User: The target is a contact-dependent growth inhibition system immunity protein from Paraburkholderia.

Target sequence: MNMIYKNLDEFLGAYFHQDWSEDEPTADRIVNKYLSEWPRGDALLALRELEDLLSKNHDETKLRELLDEMGCYYDPSGDAMTCTSWLSNVREKMATRLLE

Starting nanobody, numbered sequentially: QVQLVESGGGLVQTGGSLRLSCAASGRIHHHYDMGWFRQAPGKEREFVSSIRGRDGSIFYANSVKGRFTISRDNAKNTVYLQMNSLKAEDTAVYYCAAFAVVGRDDPGKIIHAYWGQGTQVTVSS

Backbone model:
Amino acid sequence: MNMIYKNLDEFLGAYFHQDWSEDEPTADRIVNKYLSEWPRGDALLALRELEDLLSKNHDETKLRELLDEMGCYYDPSGDAMTCTSWLSNVREKMATRLLE
Amino acid sequence: QVQLVESGGGLVQTGGSLRLSCAASGRIHHHYDMGWFRQAPGKEREFVSSIRGRDGSIFYANSVKGRFTISRDNAKNTVYLQMNSLKAEDTAVYYCAAFAVVGRDDPGKIIHAYWGQGTQVTVSS
């Protein structure tokens, strides 16, 4: 369990489970599903944790390890994205949806 | 691949007891709760009891409080349901589940679940 990023861990582990593509056809739509269903206050905590994670400037190997530890079965390279670029896009979407 | 295997069902007289077991294979994320649902013929599947994955909190449906006890062996990734003072209305197929819910409520809206095949519990008078 990742105690530093428990809200981000719940998001990624619950929504990017091993069969996530049966829920929605794309990772972007999974993020939309989370934001439409999850309580806003808890999603804001996950956003702040994601911002902290990105501020650490981890390399791609470390980010892949962290995503695996948090139970995220989505692999951004299948969509020609780095973990950093994908997570940055997720942060931007969350900020737009949650801070309006 | 996660698989859930139930055991311990059977036929028992009213007032009797049964102990159900559910062994999980594979890795289950700690946001997943583990527990039991049941379905009587012609009825919808209903929640019975669960243990929250992240903090171990225990929940019971009102209909079973005081009669059923859920427990977990984390080392074996196994949950148990001790069913005492059984009544005819407890007759159902009991399903083990490992499930993730929206938010922190339990039971809540299920995001994803692994289901066992079910074990029959029949309570006769």

All structures and outcomes here come from computed predictions, not measured affinities.

How would replacing tyrosine 32 with asparagine and isoleucine 111 with leucine change the binder's engagement with the target?

Advisor: It is predicted to weaken engagement. In CDR1, Tyr32 only grazes the target's Gly13 and His17, and Asn32 finds no lasting contact. In CDR3, Ile111 rests against the target's Ala14, Tyr15 and Trp38, while Leu111 keeps only Tyr15. Reduced packing may outweigh the hydrogen bonds gained elsewhere, though neither replacement is isolated. The starting design remains the template, the best so far.

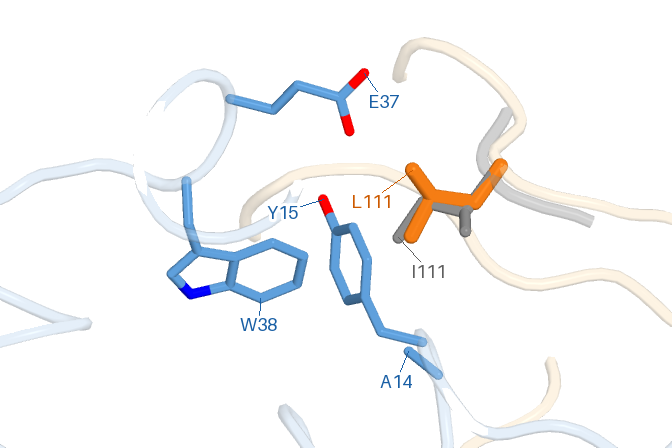
Isoleucine 111 to leucine near target Ala14, Tyr15 and Trp38, with the old side chain gray, the new one orange and target residues blue. Here and below, any dashes link polar atoms that lie close in one sampled model; the text follows the consensus of the predictions, so the two can differ.

User: Is combining glycine 103 to phenylalanine, arginine 104 to isoleucine and isoleucine 111 to arginine expected to enhance or reduce affinity?

Advisor: It is expected to reduce it greatly, leaving no reliable model of the complex. In the template's CDR3, Arg104 forms salt bridges with the target's Glu10 and Asp42 and a hydrogen bond to Asn7, which isoleucine cannot do. The candidate also adds bulk beside the target's Trp38 and Pro39 and puts a charge at a packing position. Any of these could hurt.

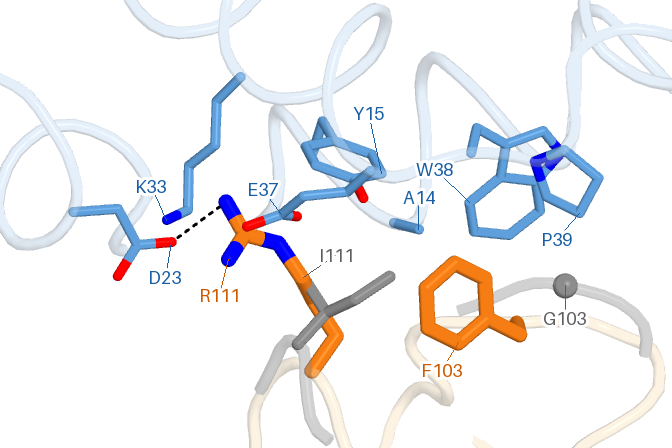
Isoleucine 111 to arginine and glycine 103 to phenylalanine, with target Tyr15, Glu37, Trp38 and Pro39.

User: Is my colleague right that the valine 102 to asparagine candidate binds more poorly than the template?

Advisor: Yes, it is predicted to bind far more poorly, and its placement becomes uncertain. Val102 in CDR3 lies against the target's Glu37 and Trp38. A polar amide probably substitutes badly for a nonpolar surface beside that tryptophan.

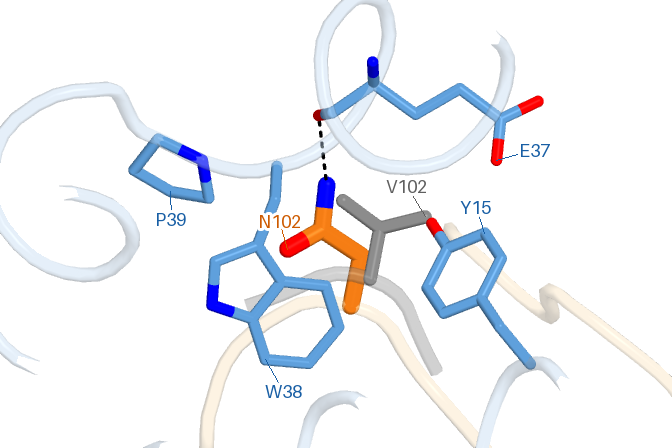
Valine 102 to asparagine, beside target Glu37 and Trp38.

User: State whether glycine 103 to serine with lysine 109 to arginine is favourable or unfavourable for binding.

Advisor: Strongly unfavourable in the prediction, with no dependable binding position. Lys109 in CDR3 forms a salt bridge with the target's Glu37, and arginine retains the charge. Its different shape may matter, or the loop may need glycine's flexibility at 103. The contacts do not settle it.

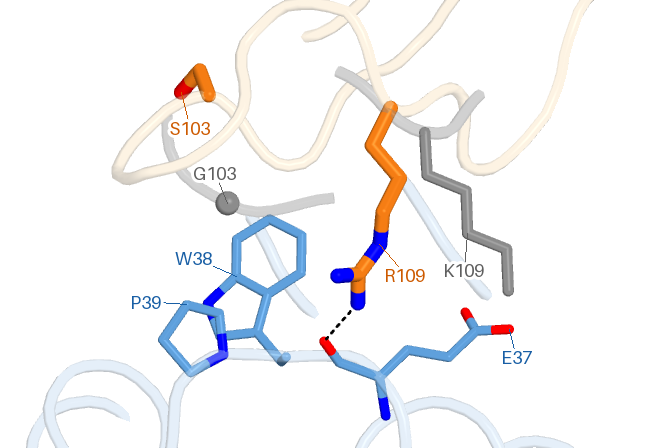
Lysine 109 to arginine and glycine 103 to serine, near target Glu37, Trp38 and Pro39.

User: What's the verdict on tyrosine 32 to phenylalanine with histidine 112 to isoleucine?

Advisor: Unfavourable, with much weaker predicted binding and no convincing complex. His112 in CDR3 leans on the target's His17, and isoleucine has neither its flat ring nor its polar nitrogens. Position 32 loses only a hydroxyl from a peripheral side chain, but this candidate cannot separate the two effects.

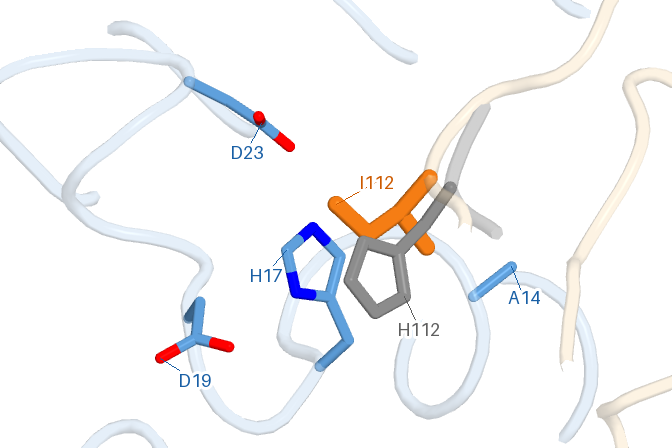
Histidine 112 to isoleucine, with target His17, Asp19 and Asp23.

User: How would lysine 109 to asparagine with isoleucine 111 to arginine change engagement?

Advisor: It is predicted to weaken engagement sharply, and the binder has no clear placement. Asparagine cannot supply Lys109's salt bridge to the target's Glu37, while arginine brings a long, charged chain to where Ile111 meets the target's Ala14, Tyr15 and Trp38. Shifting the positive charge along the loop apparently does not compensate.

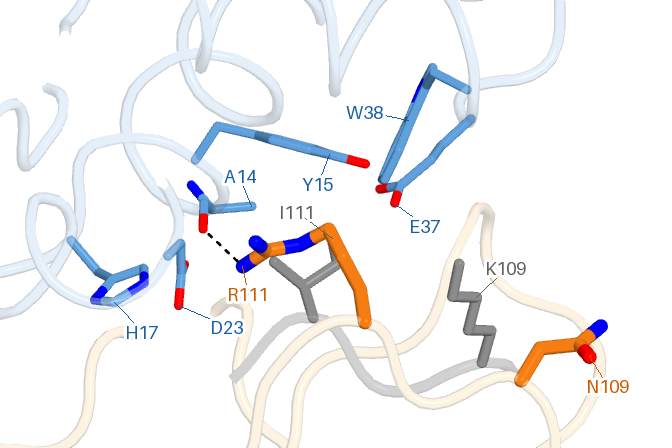
Isoleucine 111 to arginine and lysine 109 to asparagine, near target Tyr15, Glu37 and Trp38.

User: Are tyrosine 32 to glutamine, glycine 103 to serine and lysine 109 to glutamate together expected to be affinity-enhancing or affinity-reducing?

Advisor: They are expected to be strongly reducing, and no trustworthy arrangement emerges. Glu109 would face the target's Glu37 with a like charge in place of a salt bridge. That is a plausible cause, although the lost ring at 32 and the lost glycine may contribute.

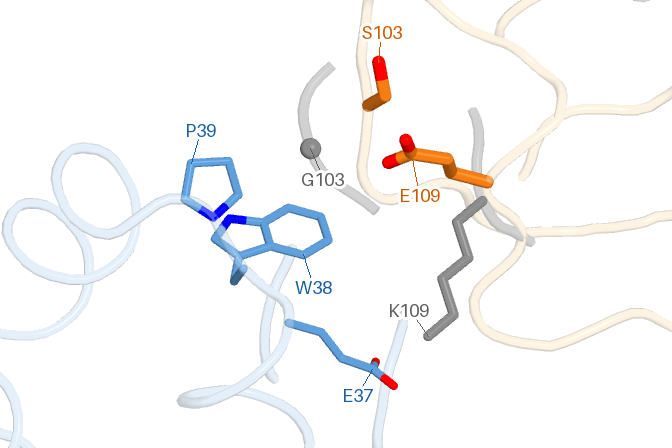
Lysine 109 to glutamate and glycine 103 to serine, with target Glu37, Trp38 and Pro39.

User: My colleague thinks histidine 112 to alanine binds more poorly than the template. Is that true?

Advisor: Yes, predicted binding is far poorer, with the binder's position unresolved. Alanine probably cannot replace the ring's contact with the target's His17. Since this replacement stands alone, it shows that His112 matters, and suggests that losing it could also explain the isoleucine candidate.

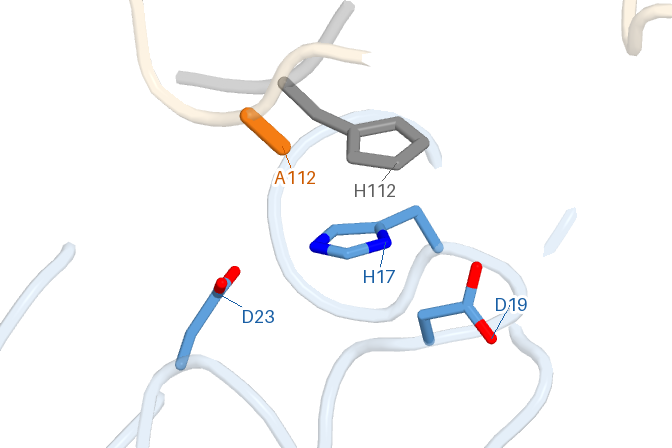
Histidine 112 to alanine, near target His17, Asp19 and Asp23.

User: State whether arginine 54 to histidine is favourable or unfavourable.

Advisor: Favourable for predicted binding. Arg54 in CDR2 forms a salt bridge with the target's Glu10, whereas His54 makes no persistent contact. The binder's His29 gains a hydrogen bond to the backbone of the target's Asp9. The contacts do not fully explain the improvement, but Arg104 already pairs with Glu10, so another arginine may be unnecessary. This candidate becomes the template.

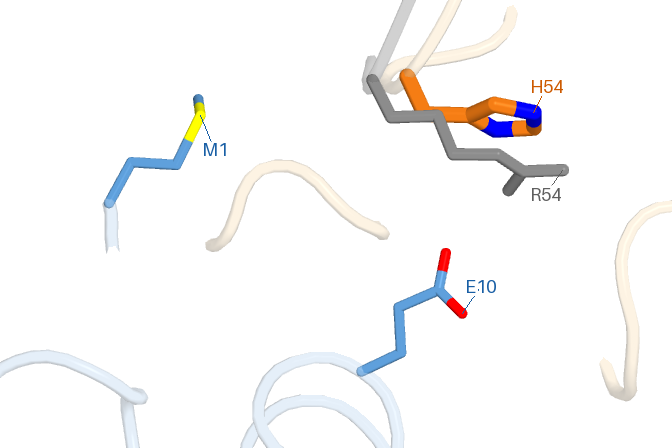
Arginine 54 to histidine, with target Met1 and Glu10.

User: What's the verdict on isoleucine 111 to threonine?

Advisor: Unfavourable: predicted binding is much weaker, and the complex cannot be modelled with confidence. In this template Ile111 sits against the target's Ala14 and Tyr15. Threonine is similarly branched but smaller and more polar, so it may give up packing that this particular design relies on.

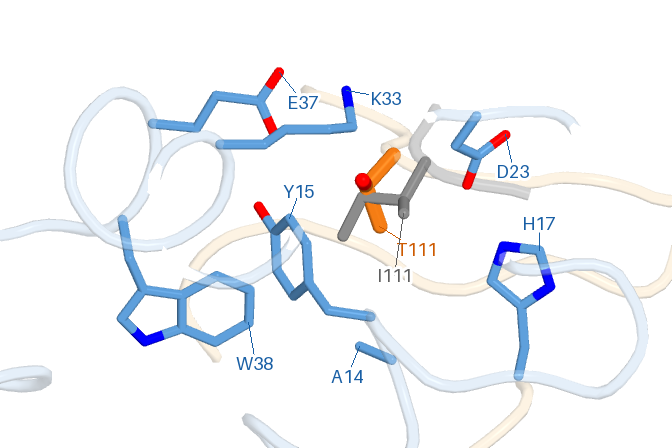
Isoleucine 111 to threonine, near target Ala14, Tyr15 and Glu37.

User: How would histidine 30 to tryptophan with tyrosine 114 to phenylalanine change engagement?

Advisor: It is predicted to strengthen engagement greatly. His30 in CDR1 touches the target's Met1 and hydrogen-bonds to Asp9. Trp30 keeps both interactions and spreads across Lys6, Asp9 and Glu10, while the binder's His31 gains a hydrogen bond to Glu10. In CDR3, Phe114 meets the target's Gln18 as tyrosine does. Tryptophan's broader ring, still carrying a hydrogen-bond donor, is a plausible explanation, though it is not isolated. Both replacements enter the template.

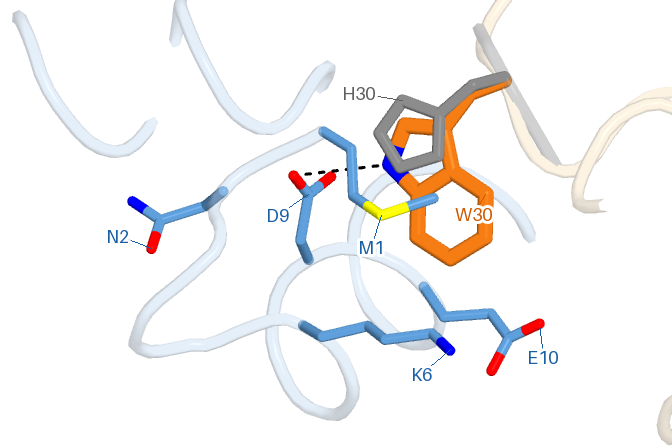
Histidine 30 to tryptophan, with target Met1, Lys6, Asp9 and Glu10.

User: Is glycine 103 to glutamate expected to enhance or reduce affinity?

Advisor: It is expected to reduce it. Gly103 only brushes the target's Trp38 and Pro39. Glu103 packs against Trp38 but brings negative charge close to the target's Glu10 and Asp42. The binder's Arg104 loses its salt bridge to Glu10, and His112 its hydrogen bond to Asp19. Repulsion and a disturbed loop probably outweigh the added packing.

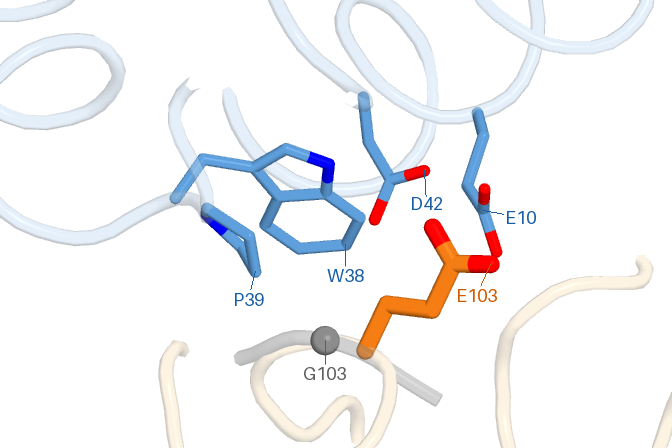
Glycine 103 to glutamate, near target Glu10, Trp38 and Asp42.

User: Is my colleague right that histidine 29 to glutamate with isoleucine 111 to leucine binds more poorly than the template?

Advisor: Yes, far more poorly according to the prediction. His29 in CDR1 hydrogen-bonds to the target's Asp9 and to the backbones of Asp9 and Met70, and lies against Gly13. Glu29 loses all this and merely skims Gly71. The binder's His31 also loses its hold on Glu10 and Trp38. Leu111 keeps the contacts with the target's Ala14 and Tyr15, so suspicion falls on an acid replacing a donor beside Asp9, without proving it responsible.

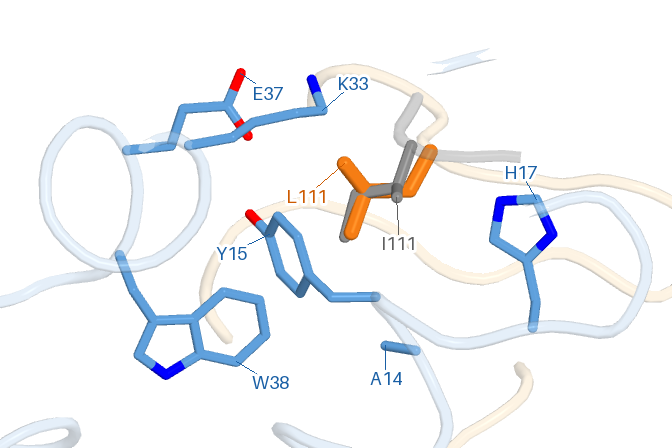
Isoleucine 111 to leucine, with target Ala14, Tyr15 and Trp38.

User: State whether arginine 104 to valine with phenylalanine 114 to isoleucine is favourable or unfavourable.

Advisor: Unfavourable for predicted binding. Val104 hardly reaches the target's Glu10, giving up arginine's salt bridges to Glu10 and Asp42 and its hydrogen bond to Asn7. Ile114 largely withdraws from the target's Gln18, which the binder's Gln1 and Val2 now contact. Together these losses seem to exceed any relief from removing a positive charge near the target's Lys6.

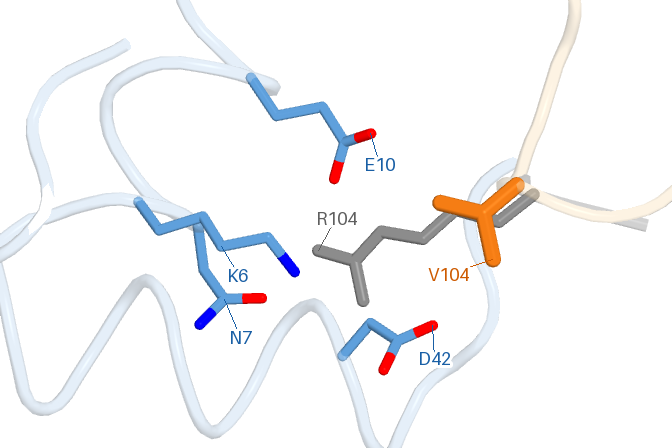
Arginine 104 to valine, near target Lys6, Asn7, Glu10 and Asp42.

User: What's the verdict on tyrosine 32 to phenylalanine, histidine 54 to serine and isoleucine 111 to threonine together?

Advisor: Favourable: predicted binding improves. Phe32 settles against the target's His17, which tyrosine only grazes. Ser54, like histidine, scarcely meets the target's Met1. Thr111 gives up the target's Ala14 but keeps Tyr15 and gains a hydrogen bond to Glu37. The binder's His112 also trades its hydrogen bond to Asp19 for one to Asp23.

Threonine alone does badly in the earlier template, so its effect appears to depend on the surrounding residues. No single replacement can be credited, and all three enter the template.

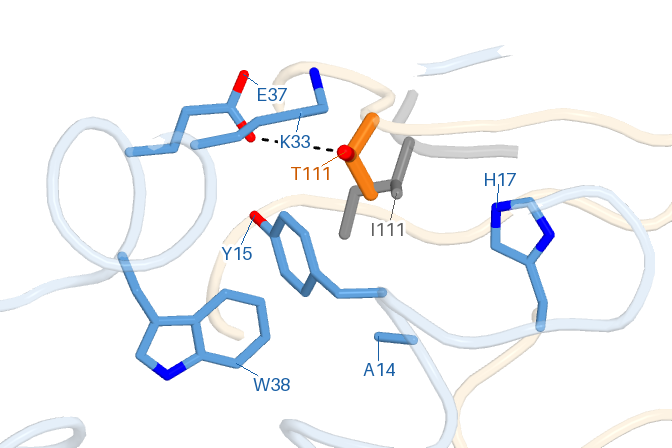
Isoleucine 111 to threonine, with target Ala14, Tyr15 and Glu37.

User: How would tryptophan 30 to leucine change engagement?

Advisor: It is predicted to weaken engagement severely, leaving no credible bound arrangement. Leucine is too small to match Trp30's coverage of the target's Met1, Lys6, Asp9 and Glu10, and its side chain cannot hydrogen-bond to Asp9. Histidine and tryptophan both offer a ring and a donor, suggesting that hydrophobicity alone is insufficient. The template keeps Trp30.

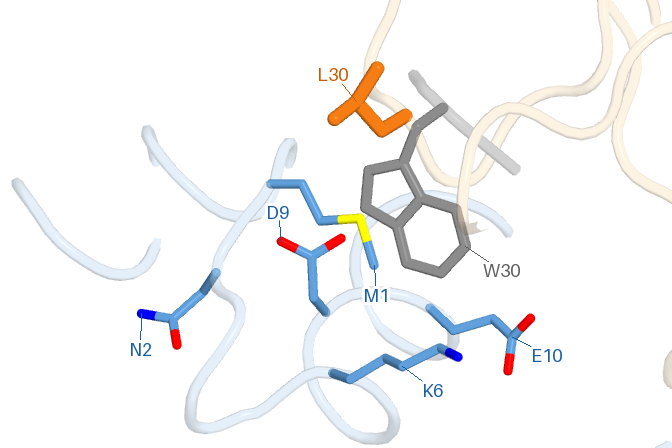
Tryptophan 30 to leucine, near target Met1, Lys6, Asp9 and Glu10.

User: Which design is best overall?

Advisor: The current template, which carries Trp30, Phe32, Ser54, Thr111 and Phe114. It is predicted to bind far better than the start, with a confidently modelled interface.

Its sequence: QVQLVESGGGLVQTGGSLRLSCAASGRIHWHFDMGWFRQAPGKEREFVSSIRGSDGSIFYANSVKGRFTISRDNAKNTVYLQMNSLKAEDTAVYYCAAFAVVGRDDPGKITHAFWGQGTQVTVSS

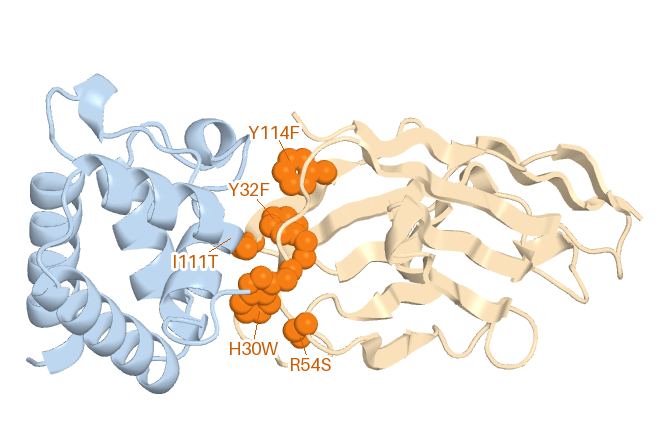
The whole final complex, with the target pale blue, the binder pale orange and side chains that differ from the start as orange spheres.

User: What does this target want from a binder?

Advisor: The predictions favour an interface carried by CDR1 and CDR3. In CDR1, they favour rings that can donate hydrogen bonds: His29 and Trp30 at the target's Asp9, and His31 at Glu10. In CDR3, they favour nonpolar Val102 against the target's Trp38, a glycine at 103, and His112 beside His17 and Asp23. Positive charges at Arg104 and Lys109 complement the target's Glu10, Asp42 and Glu37, although the evidence for those two comes only from combined replacements.

Position 111 needs to fit against the target's Tyr15, with isoleucine or threonine preferred depending on context. Phenylalanines at 32 and 114 suit the area around the target's His17, while position 54 needs no salt bridge.

The predictions disfavour acidic side chains near the target's acidic residues, a polar amide at 102, and exchanging the rings at 30 or 112 for aliphatic side chains.